The target is an NlpC/P60 domain-containing protein from Bacteroidota.

Target sequence: MTRGESFVSKLLLGCLTASLFSSCALFKPIPGAKKAQRTSPYFDDIAVVLNPGKKSQYTAEATIKFIEDAPSSNYLNDLPGIEFIPSYFFRYSVLLDIEVEKLTNKKLVEYIHQWYAVPYRIGGTSKEGIDCSAFVQGLANDAFAVQLPRTSREQAAFCSEIDRSQLQEGDLVFFNTSGGISHVGLYINNNKFVHASTSNGVIISDLDEPYWQRRFVKAGRIKTAD

Starting minibinder sequence: QSESERRSYLRLIREYLKSLHNEFMRLLRELEERDSDDEEEEEALFQEMLERAADYAERNGLDVTILDNFIVQMFVEHRELRRQRRRRR

Structure prediction before any mutation:
């Protein structure tokens, strides 16, 4: 950590916990560093320097292709008690704030993974674009074996209303984004829900975010067969 | 003991991945505030994170593929979100 004062300002924006290397002063620049391949002033203040003598073997696109083509593996199979944890589970472990070994609903995590970042489209039902109630409908069918009606208003009527403190994995959360019940998501854990948002497509969001907290209407539990 | 070792290994990975996620989100907010579309800056960030992850994995005896897949996933998600925002402009 040997970089100057402007770097300290950049580090205070959340990079301070990054594992940079030994030294007494907080987040000093790396000694002897030369900024390679940087053309933007924005990155000139970051303490981390690309190794100028080492060529990247991959672009981001090529690296993505390589990892996607690798066989699904038990990356943790050398550890006692770990049979198989797909590597993408670690992404959702972070997003949901749940230990990776506690992601026990494999179908739920797989469905979220397959749809993550798919764009929003009013009336959409496909990977080209999907709306909030179609996403929840497909998720409930595939991960919970439940057939939901098509619209968020119909889905709300289909559920028994529950108190927010009773939320469990698979419960639905309903919001007023454009009048009445107009948006829906599926609750997972830790105040996290997955939904097709109009601005970001399919994402995991938090019920305590001001935007969602302000628009929350009710929680619903899918009725079981009599 | 082996169950304790497994939990320690997973905890170490998870704590590091949370740090990477938070740093990435902070840097993305800074890029958005500058209204930057510079793909070279994003590529440099991607390569930097991969190199930091490899260094961290080597020093701590971790499986680097887990860290690589996480980083790749974050960048794929980011690129799709940027594509959606550009289409809405």
């Amino acid at each position: 950590m040997t970089r100057g004062e402007s770097f300290v300002s950049k580090l205070l924006l959340g990079c301070l916990t990054a594992s940079l290397f030994s030294s007494c002063a907080l987040f000093k620049p790396i000694p002897g560093a030369k900024k390679a391949q940087r053309t933007s002033p924005y990155f000139d203040d970051i303490a981390v320097v690309l190794n100028p003598g080492k060529k990247s073997q991959y672009t981001a696109e090529a690296t993505i292709k390589f990892i996607e083509d690798a066989p699904s593996s038990n990356y943790l199979n050398d550890l006692p008690g770990i049979e198989f944890i797909p590597s993408y589970f670690f992404r959702y472990s972070v997003l949901l704030d749940i230990e990776v070994e506690k992601l026990t609903n494999k179908k739920l995590v797989e469905y979220i993974h397959q749809w993550y970042a798919v764009p929003y489209r009013i009336g959409g039902t496909s990977k080209e674009g999907i709306d909030c109630s179609a996403f929840v409908q497909g998720l409930a069918n595939d991960a919970f074996a439940v057939q939901l009606p098509r619209t968020s208003r119909e889905q709300a009527a289909f559920c028994s209303e529950i108190d927010r403190s009773q939320l469990q994995e698979g419960d639905l959360v309903f919001f007023n984004t454009s009048g009445g019940i107009s948006h829906v998501g599926l609750y997972i854990n830790n105040n996290k829900f997955v939904h097709a948002s109009t601005s970001n497509g399919v994402i995991i969001s938090d019920l305590d975010e001001p935007y969602w907290q302000r628009r929350f209407v009710k929680a619903g539990r899918i009725k079981t067969a009599d | 003991q082996s169950e304790s070792e497994r939990r320690s290994y997973l905890r170490l990975i998870r704590e590091y991945l949370k740090s990477l996620h938070n740093e990435f989100m902070r840097l993305l907010r800074e890029l958005e505030e500058r209204d930057s579309d510079d793909e070279e800056e994003e590529e440099a960030l991607f390569q930097e994170m991969l190199e930091r992850a490899a260094d961290y994995a080597e020093r701590n005896g971790l499986d680097v593929t887990i860290l690589d897949n996480f980083i790749v996933q974050m960048f794929v998600e980011h690129r799709e979100l940027r594509r959606q925002r550009r289409r809405r402009r």

All structures and effects described here come from structure prediction, and real binding may differ.

The first candidate combined p.Leu10Tyr and p.Phe46Asn. In the binder, Leu10 of helix 1 lay against target Ile82, Phe90, Val100 and Glu101, and Phe46 of helix 2 against target Thr63. The pair was predicted to destabilize the complex greatly. The pose shifted, Tyr10 traded target Ile82 for Ile85, and Asn46 only grazed Thr63. Crowding a mostly hydrophobic site with tyrosine, or losing nonpolar bulk at position 46, could each have been responsible.

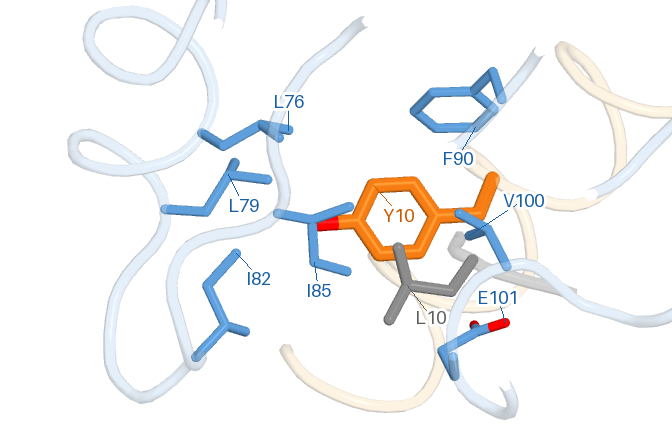
Close-up of p.Leu10Tyr, with the old side chain gray, the new one orange and target residues, including Ile82, Ile85, Phe90 and Val100, blue. These views use one predicted model apiece and draw its polar contacts as dashes; the description keeps to bonds found in a majority of the models.

Next came p.Gln73Ile with p.Glu80Asp, both in helix 3. Gln73 rested on target Arg91 and hydrogen-bonded to target Tyr92 and His113, while Glu80 touched target Ala117. This candidate came out far behind in the prediction. Ile73 still met Arg91 but could not supply the hydrogen bonds, and the shorter Asp80 had no lasting contact. Binder His21 and Met74 also lost Arg91. New salt bridges to target Glu61 apparently did not compensate for the disrupted polar network.

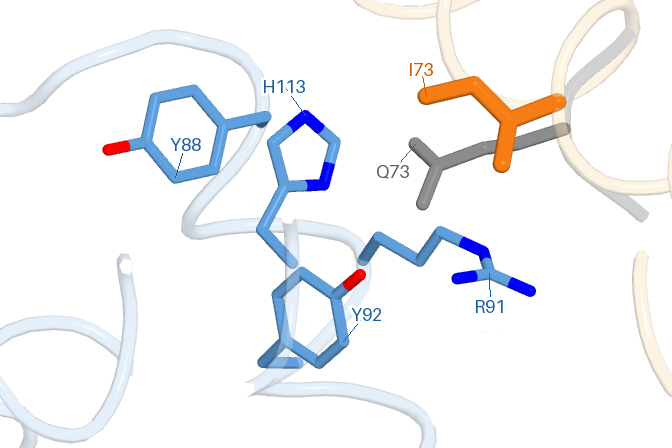
Close-up of p.Gln73Ile with target Tyr88, Arg91, Tyr92 and His113.

The changes p.Arg52Glu and p.Phe70Lys replaced a helix 2 arginine with no stable target contact and a helix 3 ring that sat on target Phe90, Arg91 and Val94. Together they were predicted to be very harmful. No reliable pose emerged, so new contacts could not be read. Lys70 was the likelier cause, since it would put a positive charge on a hydrophobic patch beside an arginine.

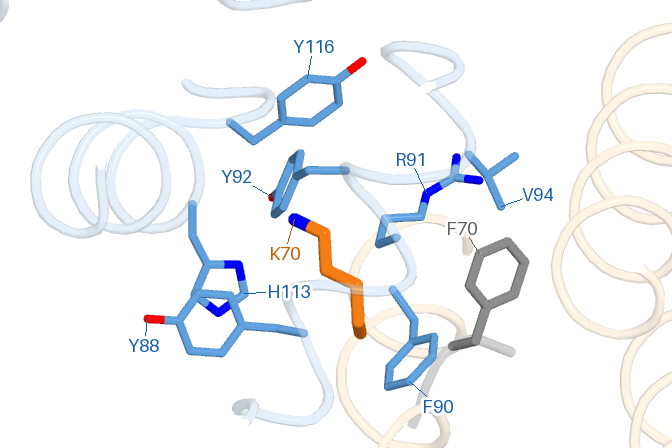
Close-up of p.Phe70Lys, laid onto the earlier design's pose, with target Phe90, Arg91 and Val94.

Another candidate carried p.Arg26Leu in helix 1 and p.Arg34Leu in the following loop, where neither arginine held on to the target. The prediction was essentially unchanged, and the starting design remained the incumbent. The leucines found no partners either, which suggested that these positions contributed little to the interface.

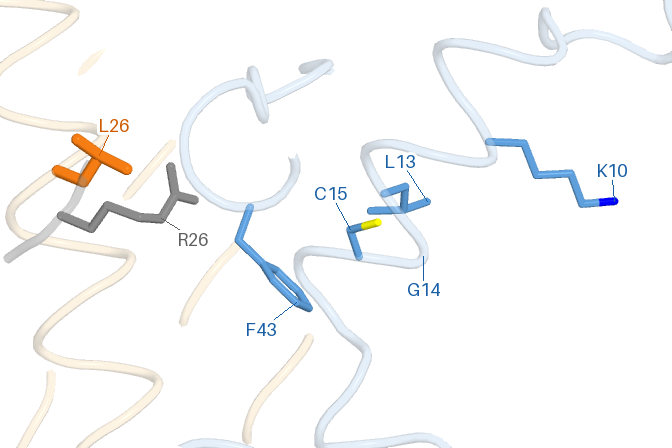
Close-up of p.Arg26Leu with target Leu13, Cys15 and Phe43.

With p.Glu51Ala and p.Arg88Ala, two charged side chains were trimmed. Glu51 in helix 2 had no regular partner, and Arg88 at the end of helix 3 brushed target Tyr120, Thr198 and Ser199. The changes were predicted to be harmless, though without benefit. Neither alanine engaged the target, so the glancing contacts of Arg88 seemed dispensable.

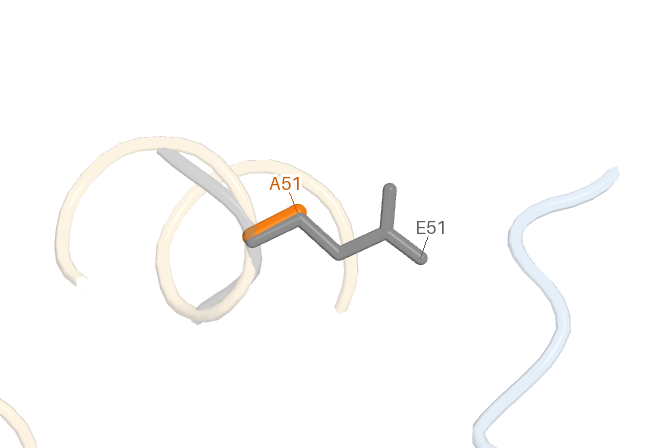
Close-up of p.Glu51Ala, with the old binder laid onto the new pose and no target residue near enough to draw.

Helix 2 then received p.Gln47Leu and p.Ala54Glu. Gln47 touched and hydrogen-bonded to target Ser56, whereas Ala54 had no consistent contact. This candidate came out ahead in the prediction and became the incumbent, so both changes were carried forward. Leu47 settled on target Thr63, and Glu54 stayed unengaged. In the shifted pose, binder Glu43 reached target Ala60 and Phe46 reached target Ile64, although binder Asn69 lost its hydrogen bond to target Ser87. A nonpolar face may suit this target helix better than a hydrogen bond to the nearby loop, but Leu47 was not tested alone.

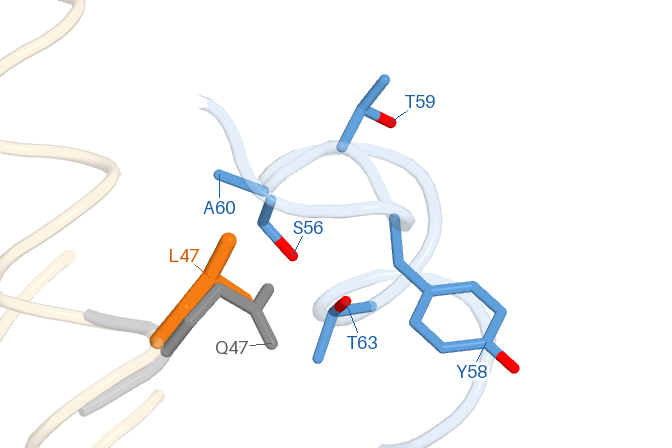
Close-up of p.Gln47Leu, with the old binder laid onto the new pose, showing target Ser56, Ala60 and Thr63.

The pair p.Glu43Asp and p.Asp68Ser shrank two acidic residues, Glu43 in helix 2 against target Ala60 and Asp68 in helix 3 against target Ile67. It finished level with the incumbent in the prediction. Both replacements kept those contacts, which apparently did not require the original side chains.

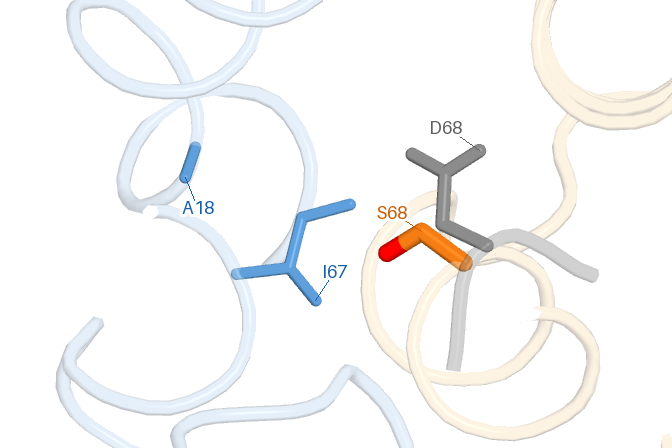
Close-up of p.Asp68Ser with target Ala18 and Ile67.

Next were p.Ala44Gln and p.Arg52His in helix 2. Ala44 had no firm contact, while Arg52, in the incumbent's pose, leaned on target Phe43. The predicted effect was neutral. Gln44 skimmed target Lys54 and Lys55, and His52 let go of Phe43, suggesting that little depended on that contact.

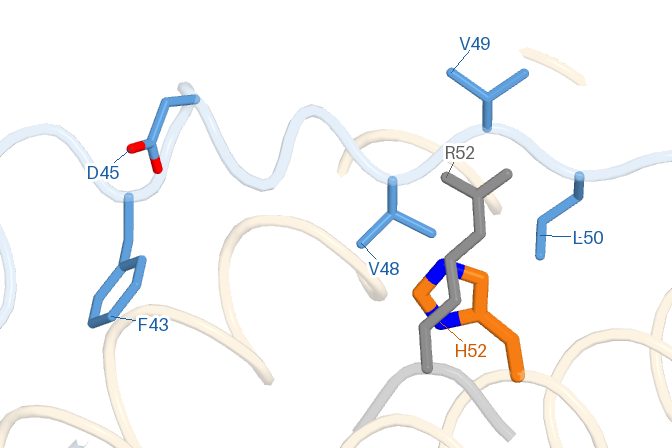
Close-up of p.Arg52His with target Phe43, Asp45 and Val48.

The changes p.Glu58Gln, in helix 2, and p.Leu62Phe, in the loop after it, involved residues with no persistent target partner. They were predicted neither to stabilize nor to destabilize the complex. Both new side chains stayed out of the interface, and a salt bridge that appeared between binder Glu51 and target Lys54 brought no evident gain.

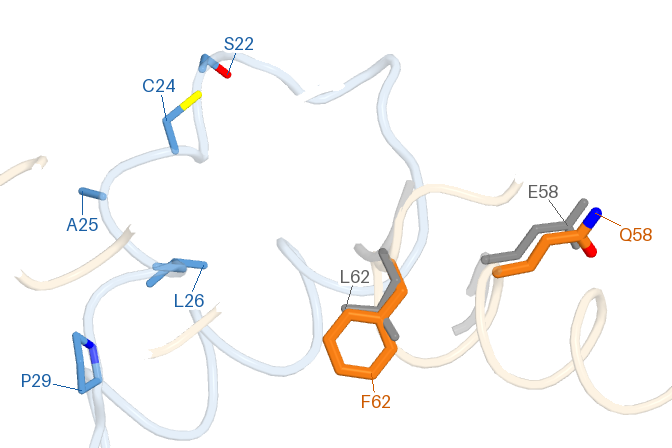
Close-up of p.Glu58Gln and p.Leu62Phe with target Ser22, Cys24, Leu26 and Pro29.

One candidate paired p.Tyr16Trp with p.Glu77Met. Tyr16 in helix 1 lay on target Pro41 and Phe43, and Glu77 in helix 3 formed a salt bridge with target Arg91 while resting on target Tyr116. The prediction put it far behind the incumbent. Trp16 retained only Phe43. Met77 touched Arg91 and Tyr116 but had no charge to offer, and hydrogen bonds from binder His21 to Arg91 and from binder Gln73 to target Tyr92 disappeared. The salt bridge may have organized this polar cluster, although Trp16 could have shared the blame.

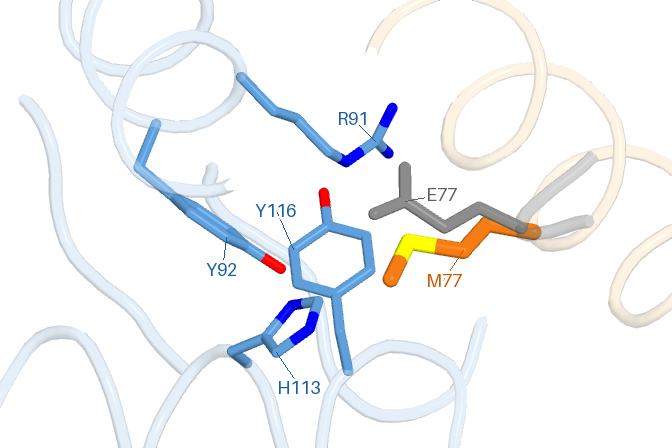
Close-up of p.Glu77Met with target Arg91, Tyr92, His113 and Tyr116.

In helix 2, p.Leu45Glu was tried alongside p.Glu58Gln, with neither original residue steadily touching the target. The combination was predicted to be harmless but no improvement. The replacements also made no lasting contacts, so moving a negative charge between these positions seemed to matter little.

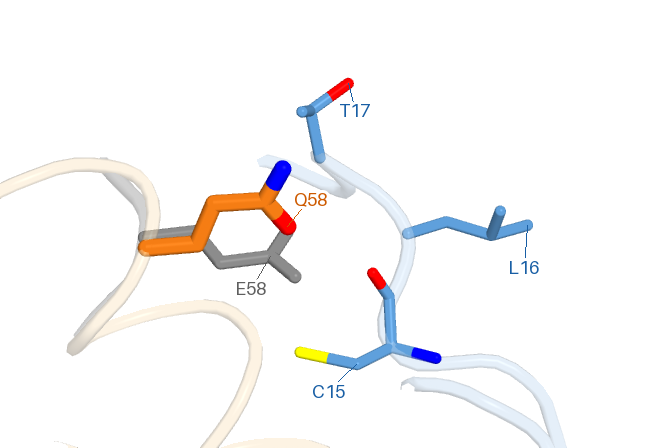
Close-up of p.Glu58Gln, with the old binder laid onto the new pose, showing target Cys15, Leu16 and Thr17.

The following candidate joined p.Leu12Gln to p.Arg52Glu. Leu12 in helix 1 just reached target Pro41, and Arg52 lay against target Phe43. It came out about even with the incumbent in the prediction. Both contacts were lost, at no apparent cost. That Glu52 was tolerated here, albeit in a slightly different binder, pointed further to Lys70 as the cause of the earlier large setback.

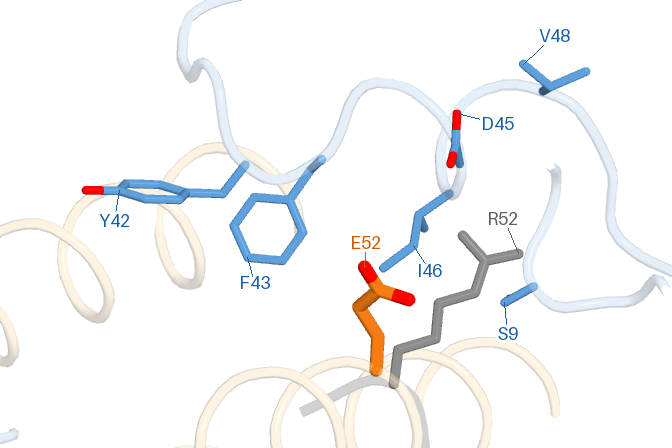
Close-up of p.Arg52Glu with target Tyr42, Phe43 and Asp45.

With p.Tyr16Met and p.Glu77Pro, the binder again gave up the ring on target Pro41 and Phe43 and the acid paired with target Arg91. These changes were predicted to destabilize the complex. Met16 scarcely reached Phe43, and Pro77 only brushed target Arg91, Tyr116 and Ala117. As with Met77, the hydrogen bonds from binder His21 to Arg91 and binder Gln73 to target Tyr92 vanished. Proline may also have strained helix 3, but methionine's similar losses made the missing charge a plausible common cause. Position 16 had changed both times, however, so its share remained unknown.

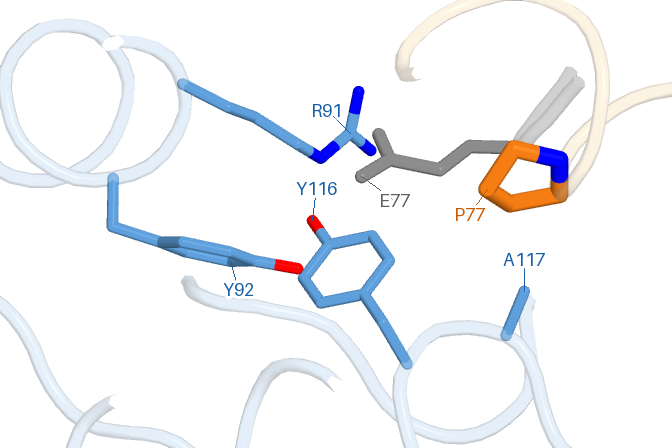
Close-up of p.Glu77Pro with target Arg91, Tyr92, Tyr116 and Ala117.

Then p.Arg14Gln was combined with p.Gln84Asn. Arg14 in helix 1 engaged target Asp97 through a salt bridge and a backbone hydrogen bond, and touched target Glu99. Gln84 in helix 3 hydrogen-bonded to the backbone of target Ala117 and Gly201 and rested on target Pro119. The pair was predicted to stabilize the complex, and both changes passed into the new incumbent. Gln14 nestled against target Phe90, Glu99 and Val100, hydrogen-bonding to Ser93 and the backbone of Ile98 and Val100. Asn84 kept Ala117 and Pro119 and switched its bond from Gly201 to the backbone of target Asn200. An amide can both donate and accept hydrogen bonds, and these shorter side chains may have fitted the target's loops more closely. Their separate contributions were not resolved.

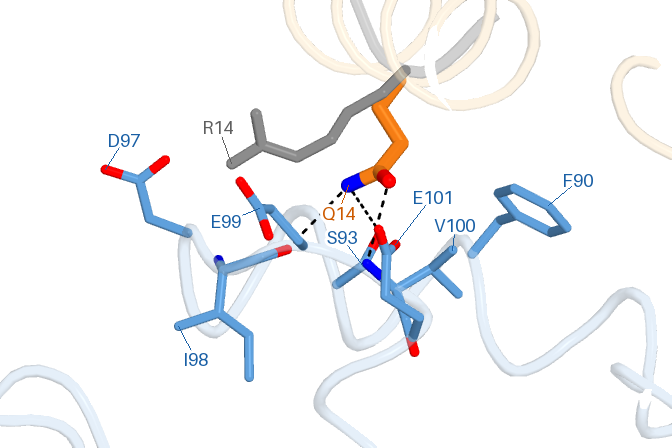
Close-up of p.Arg14Gln with target Phe90, Ser93, Asp97, Ile98 and Val100.

The changes p.Ser19Tyr and p.Phe70Tyr affected a helix 1 serine with no stable contact and the ring seated on target Phe90, Arg91 and Val94. The predicted harm was large. The binder took a different pose, with Tyr19 unengaged and Tyr70 displaced to a faint contact with target Ile67. Taken with Lys70, this suggested that the site rejects polar groups, even an added hydroxyl, though an effect of Tyr19 could not be excluded.

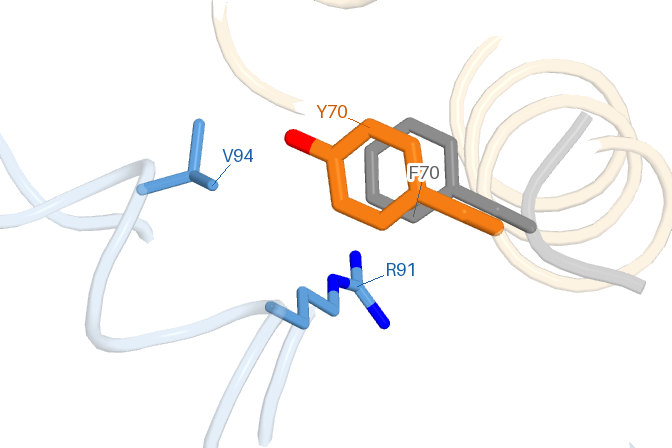
Close-up of p.Phe70Tyr, with the old binder laid onto the new pose, showing target Arg91 and Val94.

In helix 2, p.Glu43Asp was paired with p.Phe46Met. Glu43 touched target Ala60 and sat near the like charge of target Glu61, while Phe46 covered target Ala60, Thr63 and Ile64. The prediction showed no real difference from the incumbent. Asp43 kept Ala60 and was no longer close to Glu61, and Met46 held Ala60 and Ile64. Unlike the earlier asparagine, methionine preserved nonpolar bulk, which may be all this position needed.

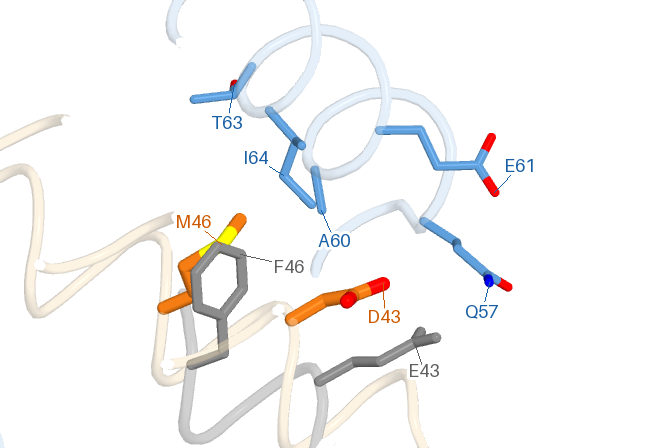
Close-up of p.Phe46Met and p.Glu43Asp with target Ala60, Glu61, Thr63 and Ile64.

The best design overall carried p.Arg14Gln, p.Gln47Leu, p.Ala54Glu and p.Gln84Asn. It came out ahead of the starting design in the prediction, with a confidently modelled interface.

Final sequence: QSESERRSYLRLIQEYLKSLHNEFMRLLRELEERDSDDEEEEEALFLEMLERAEDYAERNGLDVTILDNFIVQMFVEHRELRRNRRRRR

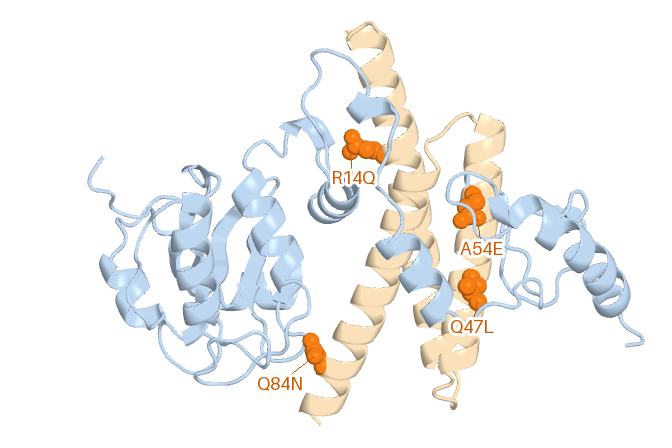
The whole final complex, with the target pale blue, the binder pale orange and side chains that differ from the start as orange spheres.

Although every change was assessed as part of a pair, the predictions favored a consistent pattern. The hydrophobic patch around target Phe90 and Val94 was best covered by nonpolar binder residues, notably Phe70 and Leu10, alongside the untested Ile13, Leu17 and Ile66. Target Arg91, Tyr92 and His113 were best met by an acid at binder position 77 and a hydrogen-bonding glutamine at 73, supported by His21. The target helix bearing Ala60, Thr63 and Ile64 suited nonpolar side chains, phenylalanine or methionine at binder position 46 and leucine at 47. The target loops at Ile98 to Val100 and at Ala117 and Asn200 suited amides that bond to backbone, namely binder Gln14 and Asn84.

The predictions argued against charge or a hydroxyl at binder position 70 and against stripping the polar groups from 73 or 77. With less certainty, they disfavored tyrosine at 10, asparagine at 46 and replacing Tyr16. Changes at peripheral binder positions such as 26, 34, 45, 58 and 88 were tolerated but offered no predicted gain.